# Refining a nanobody against an Armatimonadota ATPase

The target was an ATPase from Armatimonadota, possibly just one domain of it: MEIKIHEIIVELDINQTQQNVWDAMLNRLPEWWPADFVGFPGKGKVKFEPVAGGRLYKETEEGGQLMWGNVVGIYPGEAIEISSIVTPAFGGPSLNFIRMALLGETGGVTKFRLSNTVMGHMSAEGEGSVTEGWQYLFGGLKTYCEAN

The starting binder was a 126-residue nanobody (VHH): QVQLVESGGGLVQAGGSLRLSCAVSGRTSGTYAVGWFRQAPGKEREFVATIRWISGDTLYADSVKGRFTISRDTAKNMVFLQMNSLKIEDTALYYCAVMLFGLYLDRTKESDYAYWGQGTQVTVSS

Modelled complex:
């Protein structure tokens, strides 16, 4: 099994002010983060504790829990950094470093950048899916912000 | 949340054709791919074909390439498997399955599919 370092960048333009995108990321993440994206099949909800060391995780009605990641840093108005461990059951093993960053607002449009550094195992099919997975997830942030 | 209903199975002679359908209902907005798997009596369930929901990109098991075609109708939330030049060894219970968006997905891997139908029987006679 070969261990690699991969760097993925996804950028989106969000037709919403930077302050409102920031509030959606920091304070309302469970409203747009899809519960099925975190992995656990079954009915459940996403939870987010927006503090250093805080958790991002899914909790099912039957008491199952899966931690997606921990907050590494909060840079007010600018970025949230998360660390994540992906187990073999979800396409790992890998360590993931994620930065959700707001790069500025022009004319009521905010530029968002997701940066993901992956260290570890990733299958060839998995490599092809990672960018699309991030685009799907943060496309949800875009849709949420533009509707609210 | 996603429900799958297969149809179109039946008895067919070797060399014949059959078209399977899969109706996908419920919360479908998070669908990454839809696949067909099959299980012959006494055997493990095996991958047959898969299609990316949005892009339409397909993959096939080697045993069915050139004979089977997977397609989808996103407006009707339907996936189809056209099976031509059927062989006795194609006899199996055929399952439709949905893969949701995530990271590091493998469309040929049974365990990466989150929701499954109950299956439709295909029997190929000589």
């Amino acid at each position: 099994m070969e261990i690699k370092i991969h760097e993925i960048i996804v950028e989106l333009d969000i037709n919403q002010t930077q302050q409102n995108v920031w509030d959606a990321m920091l304070n309302r993440l469970p409203e747009w983060w899809p519960a099925d994206f975190v992995g656990f099949p079954g009915k459940g909800k996403v939870k987010f504790e927006p503090v250093a060391g805080g958790r991002l995780y899914k909790e099912t009605e039957e008491g199952g829990q899966l931690m997606w990641g921990n907050v590494v840093g909060i840079y007010p108005g600018e970025a949230i950094e998360i660390s994540s461990i992906v187990t073999p059951a979800f396409g790992g093993p890998s360590l993931n470093f994620i930065r959700m960053a707001l790069l500025g607002e022009t004319g009521g449009v905010t530029k968002f950048r997701l940066s993901n550094t992956v260290m570890g195992h990733m299958s060839a099919e998995g490599e092809g899916s990672v960018t699309e997975g991030w685009q799907y997830l943060f496309g949800g942030l875009k849709t949420y912000c533009e509707a609210n | 949340q996603v429900q799958l209903v297969e149809s179109g199975g039946g008895l067919v002679q070797a060399g014949g054709s059959l078209r399977l359908s899969c109706a996908v209902s419920g919360r479908t907005s998070g669908t990454y791919a839809v696949g067909w798997f099959r299980q012959a009596p006494g055997k493990e369930r095996e991958f047959v074909a898969t299609i990316r929901w949005i892009s339409g990109d397909t993959l096939y098991a080697d045993s069915v390439k050139g004979r089977f075609t997977i397609s989808r109708d996103t407006a009707k939330n339907m996936v189809f498997l056209q099976m031509n030049s059927l062989k006795i060894e194609d006899t199996a219970l055929y399952y439709c399955a949905v893969m949701l968006f995530g990271l590091y997905l493998d469309r040929t891997k049974e365990s990466d599919y989150a929701y499954w139908g109950q299956g439709t029987q295909v029997t190929v006679s000589s």

Residues are numbered sequentially along each chain, not by an antibody scheme. The target site included a helical stretch carrying E125, G126, S129, V130, E132, G133, W134 and Y136, with D36 and F37 nearby. Strand residues such as V86, N96 and V118 and loop residues such as G91 and M122 completed it. The binder approached mainly through CDR3, joined by Y32 in CDR1 and R52 in CDR2.

All structures and outcomes here came from computational prediction, not from experiment. Each step was compared with the parent sequence, the best design up to that point.

## 1. L100V + Y104F

In the binder's CDR3, L100 rested against the target's D36. Y104 lay among target residues V86, G91, V118, M122 and V130, and hydrogen-bonded to N96.

Predicted affinity rose, and this became the parent sequence. V100 only grazed D36, which gained a hydrogen bond from binder Y115. F104 kept the nonpolar contacts and lost the bond to N96, while its backbone bonded to target S129. This largely hydrophobic pocket may suit a plain ring, though neither replacement was tested alone.

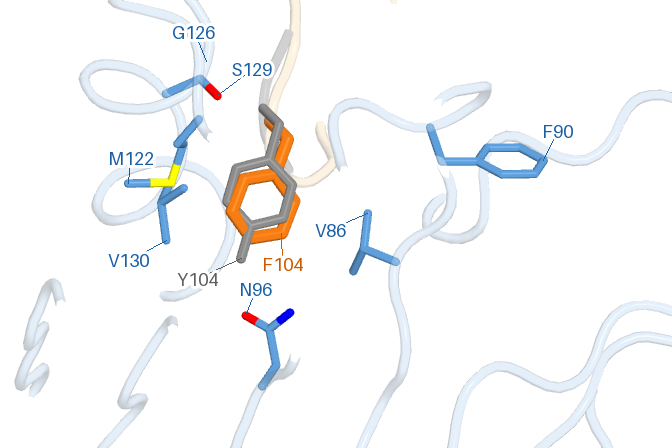
Y104F beside target V86, N96, M122 and V130, with the old side chain gray, the new one orange and target residues blue, as in all close-ups. Each close-up shows one of several predicted models, with close polar atoms joined by dashes; a bond that most other predictions lack is treated as absent in the text.

## 2. F101Y + F104I

Binder F101 lay against the target's E132 and Y136, while F104 occupied the hydrophobic pocket.

The pair came out behind in the prediction and was dropped. Y101 kept its neighbors and added G133, but I104 reached only G91 and M122. Isoleucine's shorter, branched side chain probably left the pocket underfilled.

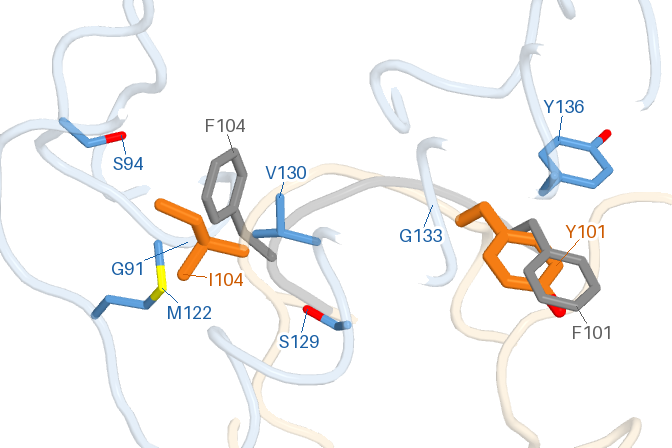
F104I and F101Y with target G91, M122, V130 and Y136.

## 3. Y32F + Y115W

The binder's Y32 sat against target S129, and Y115, in CDR3, hydrogen-bonded to target D36.

Predicted affinity fell sharply, so the parent sequence stayed. The model could not place the binder reliably, leaving no contacts to interpret. Both replacements removed a hydroxyl near polar target residues, which may have mattered, as might tryptophan's bulk.

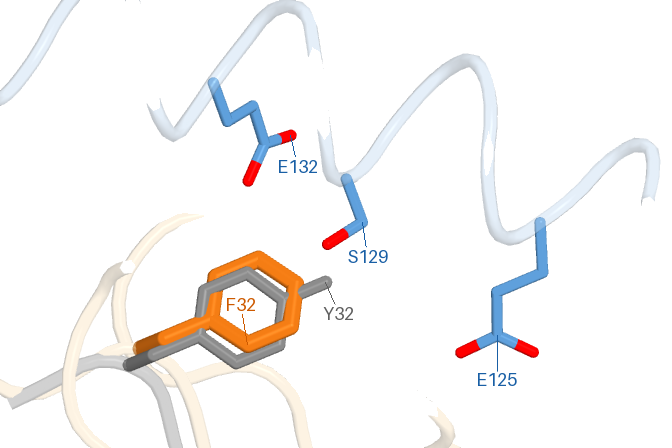
Y32F near target E125, S129 and E132.

## 4. G102D + L105I

Binder G102 lightly brushed the target's F37, S129 and G133. L105 leaned on S129 and also hydrogen-bonded to it through the backbone.

This variant finished far behind in the prediction and was discarded. No trustworthy binding arrangement emerged. Aspartate may have brought bulk and charge into a tight spot, but a contribution from isoleucine could not be excluded.

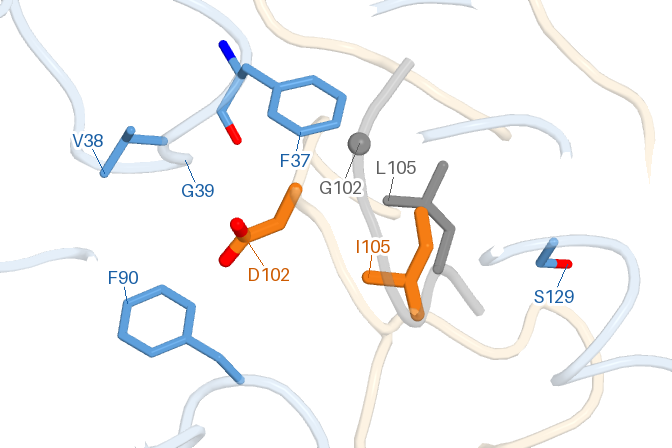
L105I and G102D near target F37, F90 and S129.

## 5. R52K + V100R

In the binder's CDR2, R52 formed a salt bridge with target E132. V100 made only marginal contact with target D36.

The design came out ahead in the prediction and became the new parent sequence. K52 kept the salt bridge and also packed against E132, while R100 formed a salt bridge with D36. Binder Y32 gained packing and a hydrogen bond with E132, although Y115 lost its bond to D36 and L105 its packing on S129. Matching both acidic residues with positive charges plausibly helped, but the credit belonged to the pair.

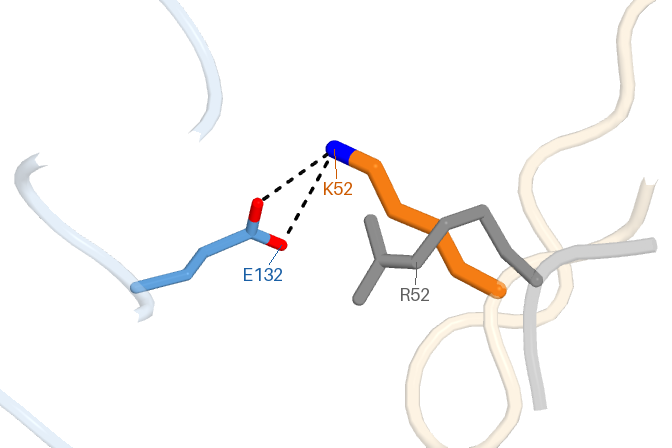
R52K beside target E132.

## 6. F101H + D106Y

The binder's F101 contacted target E132 and Y136, and D106, further along CDR3, lay against target E125.

Predicted affinity fell, and neither replacement was kept. H101 touched F37 and Y136 but no longer E132, while Y106 touched E125 and G126. Binder L105 lost its backbone-to-backbone hydrogen bond with G126. The bulky tyrosine may have nudged the loop off the helix, or the smaller, more polar histidine may have packed less well.

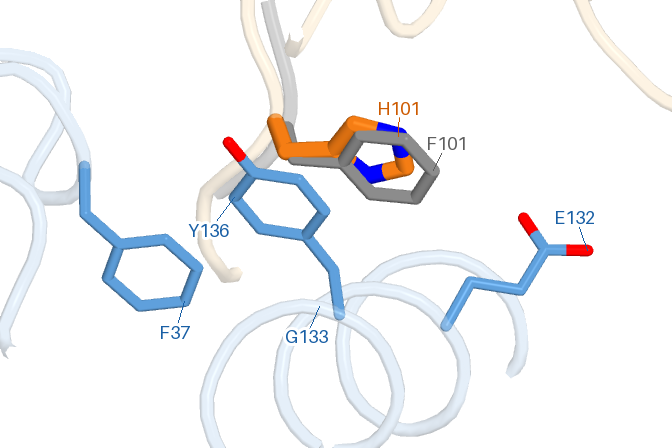
F101H among target F37, E132, G133 and Y136.

## 7. F101M + L103K

Beside binder F101, with its contacts to E132 and Y136, L103 nestled among the target's F37, V130, G133 and W134.

A steep fall in predicted affinity ruled this pair out. The complex was too uncertain for its contacts to be read. Burying lysine's charge among nonpolar residues would be costly and seemed the likeliest cause, though the ring at 101 had gone too.

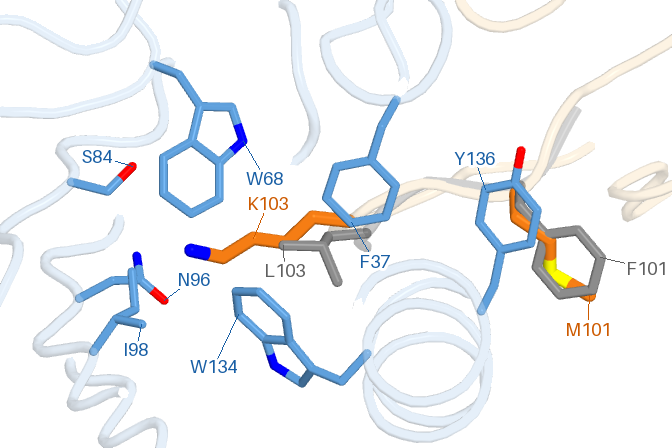
L103K and F101M near target F37, W68, W134 and Y136.

## 8. Y32M + D106S

Binder Y32 packed against target S129 and E132 and hydrogen-bonded to the latter. D106 rested on target E125.

The prediction put this variant far behind, and the parent sequence stood. M32 found no consistent partner, and S106 scarcely reached E125. Binder K52 lost its packing on E132, and the backbone bonds from F104 to S129 and from L105 to G126 disappeared. Such scattered losses suggested a loosened grip along the whole helix.

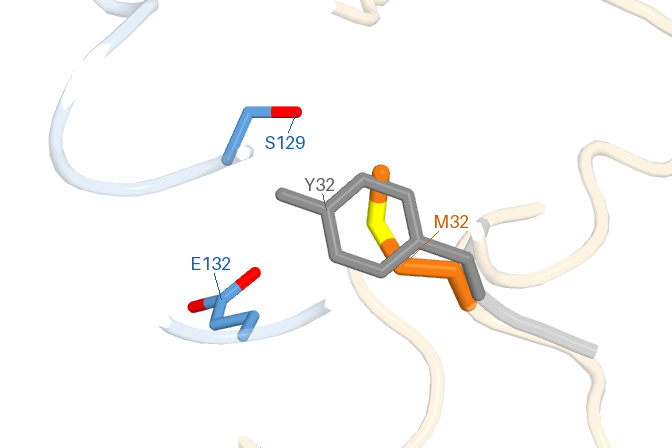
Y32M near target S129 and E132.

## 9. G102A + L105I

The binder's G102 skimmed target F37, S129 and G133, while the L105 backbone hydrogen-bonded to G126 and S129.

Predicted affinity fell, and the pair was set aside. A102 made the same light contacts as glycine. I105 packed on S129 and kept that bond but lost the one to G126, and binder K52 stopped packing on E132. An added methyl or a branch near the backbone may have shifted the loop. Step 4 shared L105I and fared much worse, pointing toward its aspartate, although the parent sequences differed.

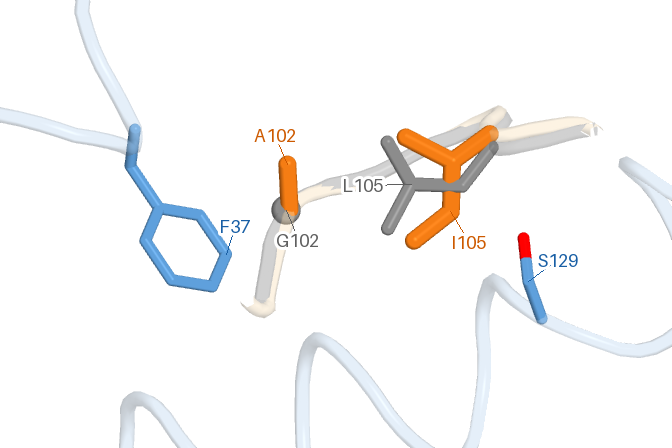
L105I and G102A beside target F37 and S129.

## 10. L103Y + F104M

Binder L103 sat among the target's F37, V130, G133 and W134. F104 filled the adjoining pocket, where it now also touched N96.

This design came out behind in the prediction and was not carried forward. Y103 left G133, reached W68, V86 and N96, and hydrogen-bonded to N96 and N116. M104 kept most pocket contacts but lost N96 and the backbone bond to S129, while binder K109 bonded to the backbone of target A89. The contacts did not readily explain the result; burying a hydroxyl or losing the rigid ring at 104 may have offset the gains.

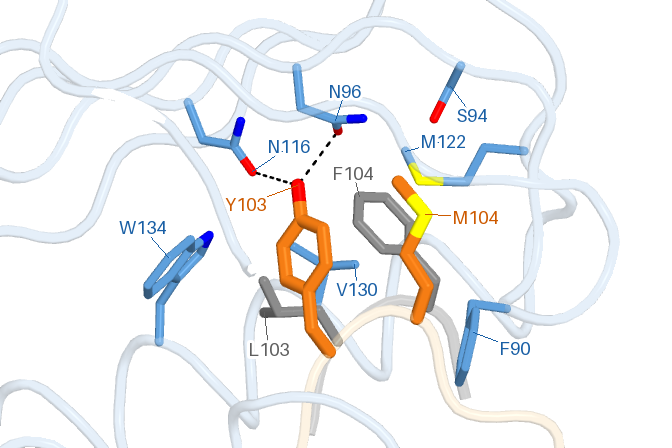
F104M and L103Y with target N96, N116, M122, V130 and W134.

## 11. Y32K + F104S

The binder's Y32 lay across target S129 and E132, and F104 sat in the pocket lined by V86, V118, M122 and V130.

Predicted affinity dropped a long way, leaving the parent sequence in place. K32 hydrogen-bonded to S129 and formed a salt bridge with E132, but S104 touched only G91. Binder L105 traded its backbone bond to G126 for one to S123, and D106 left E125. The new salt bridge probably could not make up for an emptied pocket and the missing tyrosine.

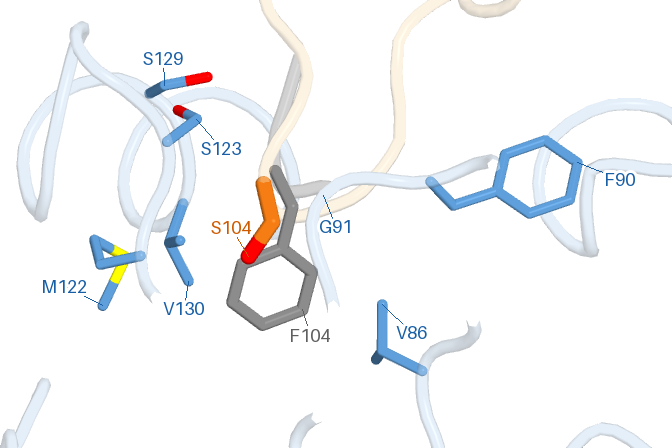
F104S among target V86, G91, M122 and V130.

## 12. F101L + G102D

Binder F101 packed against target E132 and Y136, and its neighbor G102 just reached F37, S129 and G133.

The variant ended far behind in the prediction and was rejected. No dependable complex was obtained. This echoed step 4, the other design with G102D, strengthening the suspicion that aspartate did not fit, although F101L was not isolated.

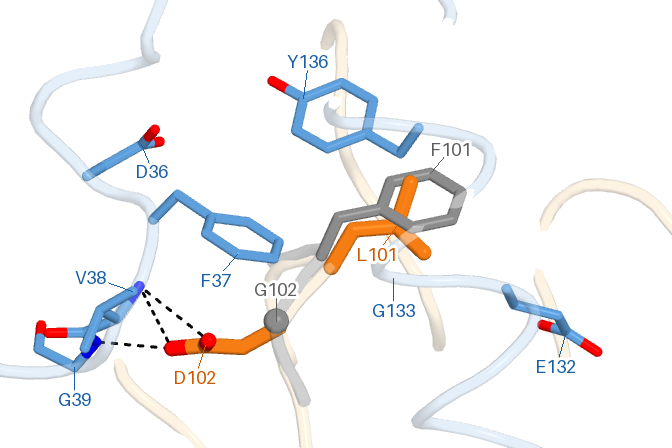
F101L and G102D near target D36, F37, E132 and Y136.

## 13. R100L + R107P

The binder's R100 formed a salt bridge with target D36. R107, also in CDR3, packed against target E125 and formed a salt bridge with it.

Predicted affinity fell, so both arginines stayed. L100 and P107 still touched their partners, but the salt bridges were gone, and binder D106 now had its negative charge close to E125. Added packing from F101 to F37 and from L105 to S129 did not compensate. Poorer charge matching was the likely cause, perhaps with strain from proline.

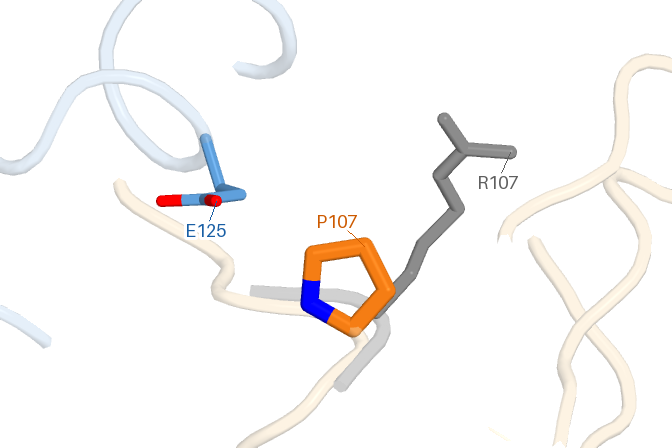
R107P beside target E125.

## 14. G102P + F104R

Binder G102 made glancing contact with target F37, S129 and G133, while F104 occupied the pocket by V86 and M122.

The prediction placed this pair far behind, and it was abandoned. The binder's position could not be established with confidence. Proline restricts the backbone, and arginine would carry charge into nonpolar surroundings, so either could have been responsible.

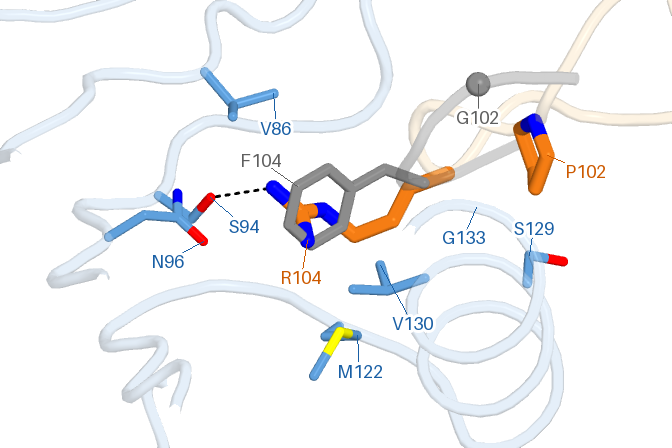
F104R and G102P near target V86, M122, V130 and G133.

## 15. Y32Q + F104Y

The binder's Y32 contacted target S129 and hydrogen-bonded to E132. F104 lay in the pocket, its backbone bonded to S129.

Predicted affinity fell heavily, and the parent sequence was retained. Q32 hardly touched S129 or E132. Y104 hydrogen-bonded to N96 and N116 but lost V118 and the bond to S129, while binder L103 lost V130 and L105 lost G126. As in step 1, the design with phenylalanine at 104 did better than the one with tyrosine, but losing Y32 may have explained much of this fall.

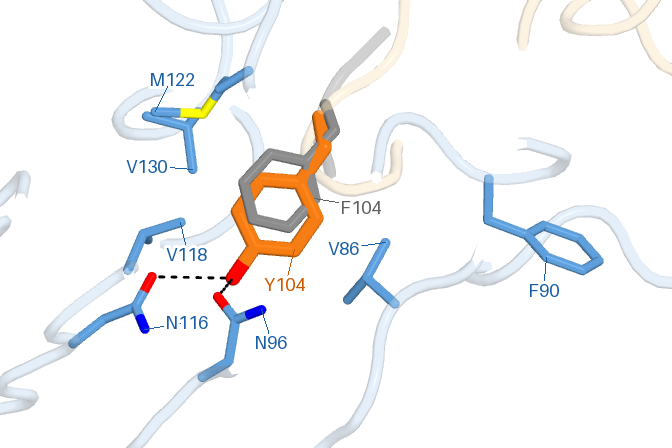
F104Y among target V86, N96, N116, V118 and M122.

## 16. Y32E + G102Q

Binder Y32 donated a hydrogen bond to target E132 and packed on S129, while G102 sat lightly against F37, S129 and G133.

This design came out far behind in the prediction and was not kept. The model gave no reliable placement. Glutamate could have repelled E132, and glutamine could have crowded the space around 102.

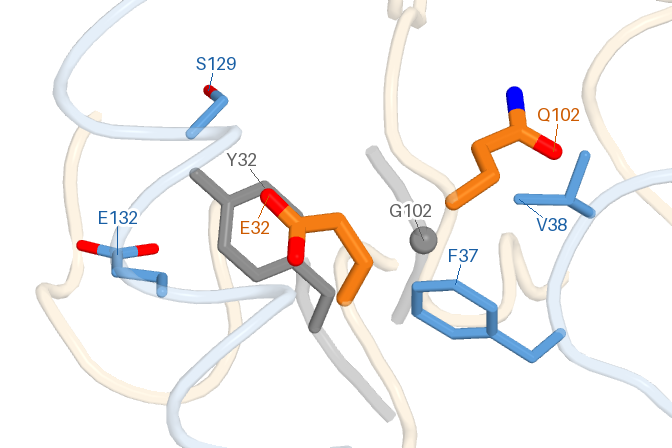
Y32E and G102Q near target F37, S129 and E132.

## The best design

The best design overall came from step 5: QVQLVESGGGLVQAGGSLRLSCAVSGRTSGTYAVGWFRQAPGKEREFVATIKWISGDTLYADSVKGRFTISRDTAKNMVFLQMNSLKIEDTALYYCAVMRFGLFLDRTKESDYAYWGQGTQVTVSS

It differed from the start by R52K + L100R + Y104F and came out far ahead of it in the prediction. Its modelled interface, which also showed the unchanged binder R27 in a salt bridge with target D36, was of moderate confidence.

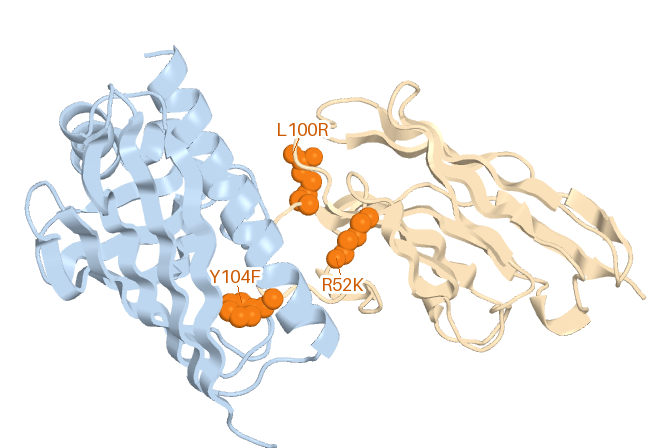
The whole final complex, with the target pale blue, the binder pale orange and side chains that differ from the start as orange spheres.

## What this target wants

Replacements always came in pairs, so preferences at single positions remain inferences. The predictions favored a hydrophobic center in the binder's CDR3: phenylalanine at 101 against target Y136, leucine at 103 against F37 and W134, and phenylalanine at 104 in the pocket of V86, V118, M122 and V130. They also favored glycine at 102 and a loop lying close along the helix, with L105 bonded through its backbone to G126 and S129.

Around that center, the predictions favored positive binder residues facing the target's acids: K52 at E132, R100 at D36 and R107 at E125. Tyrosine was preferred at binder position 32, where it offered both a ring and a hydroxyl; every design that replaced it fell far behind in the prediction.

The predictions argued against charge at 103 or 104, a small side chain at 104, anything larger than glycine at 102, and removing the salt bridges. They also gave no support for trading snug nonpolar packing for extra hydrogen bonds to the target's N96 and N116.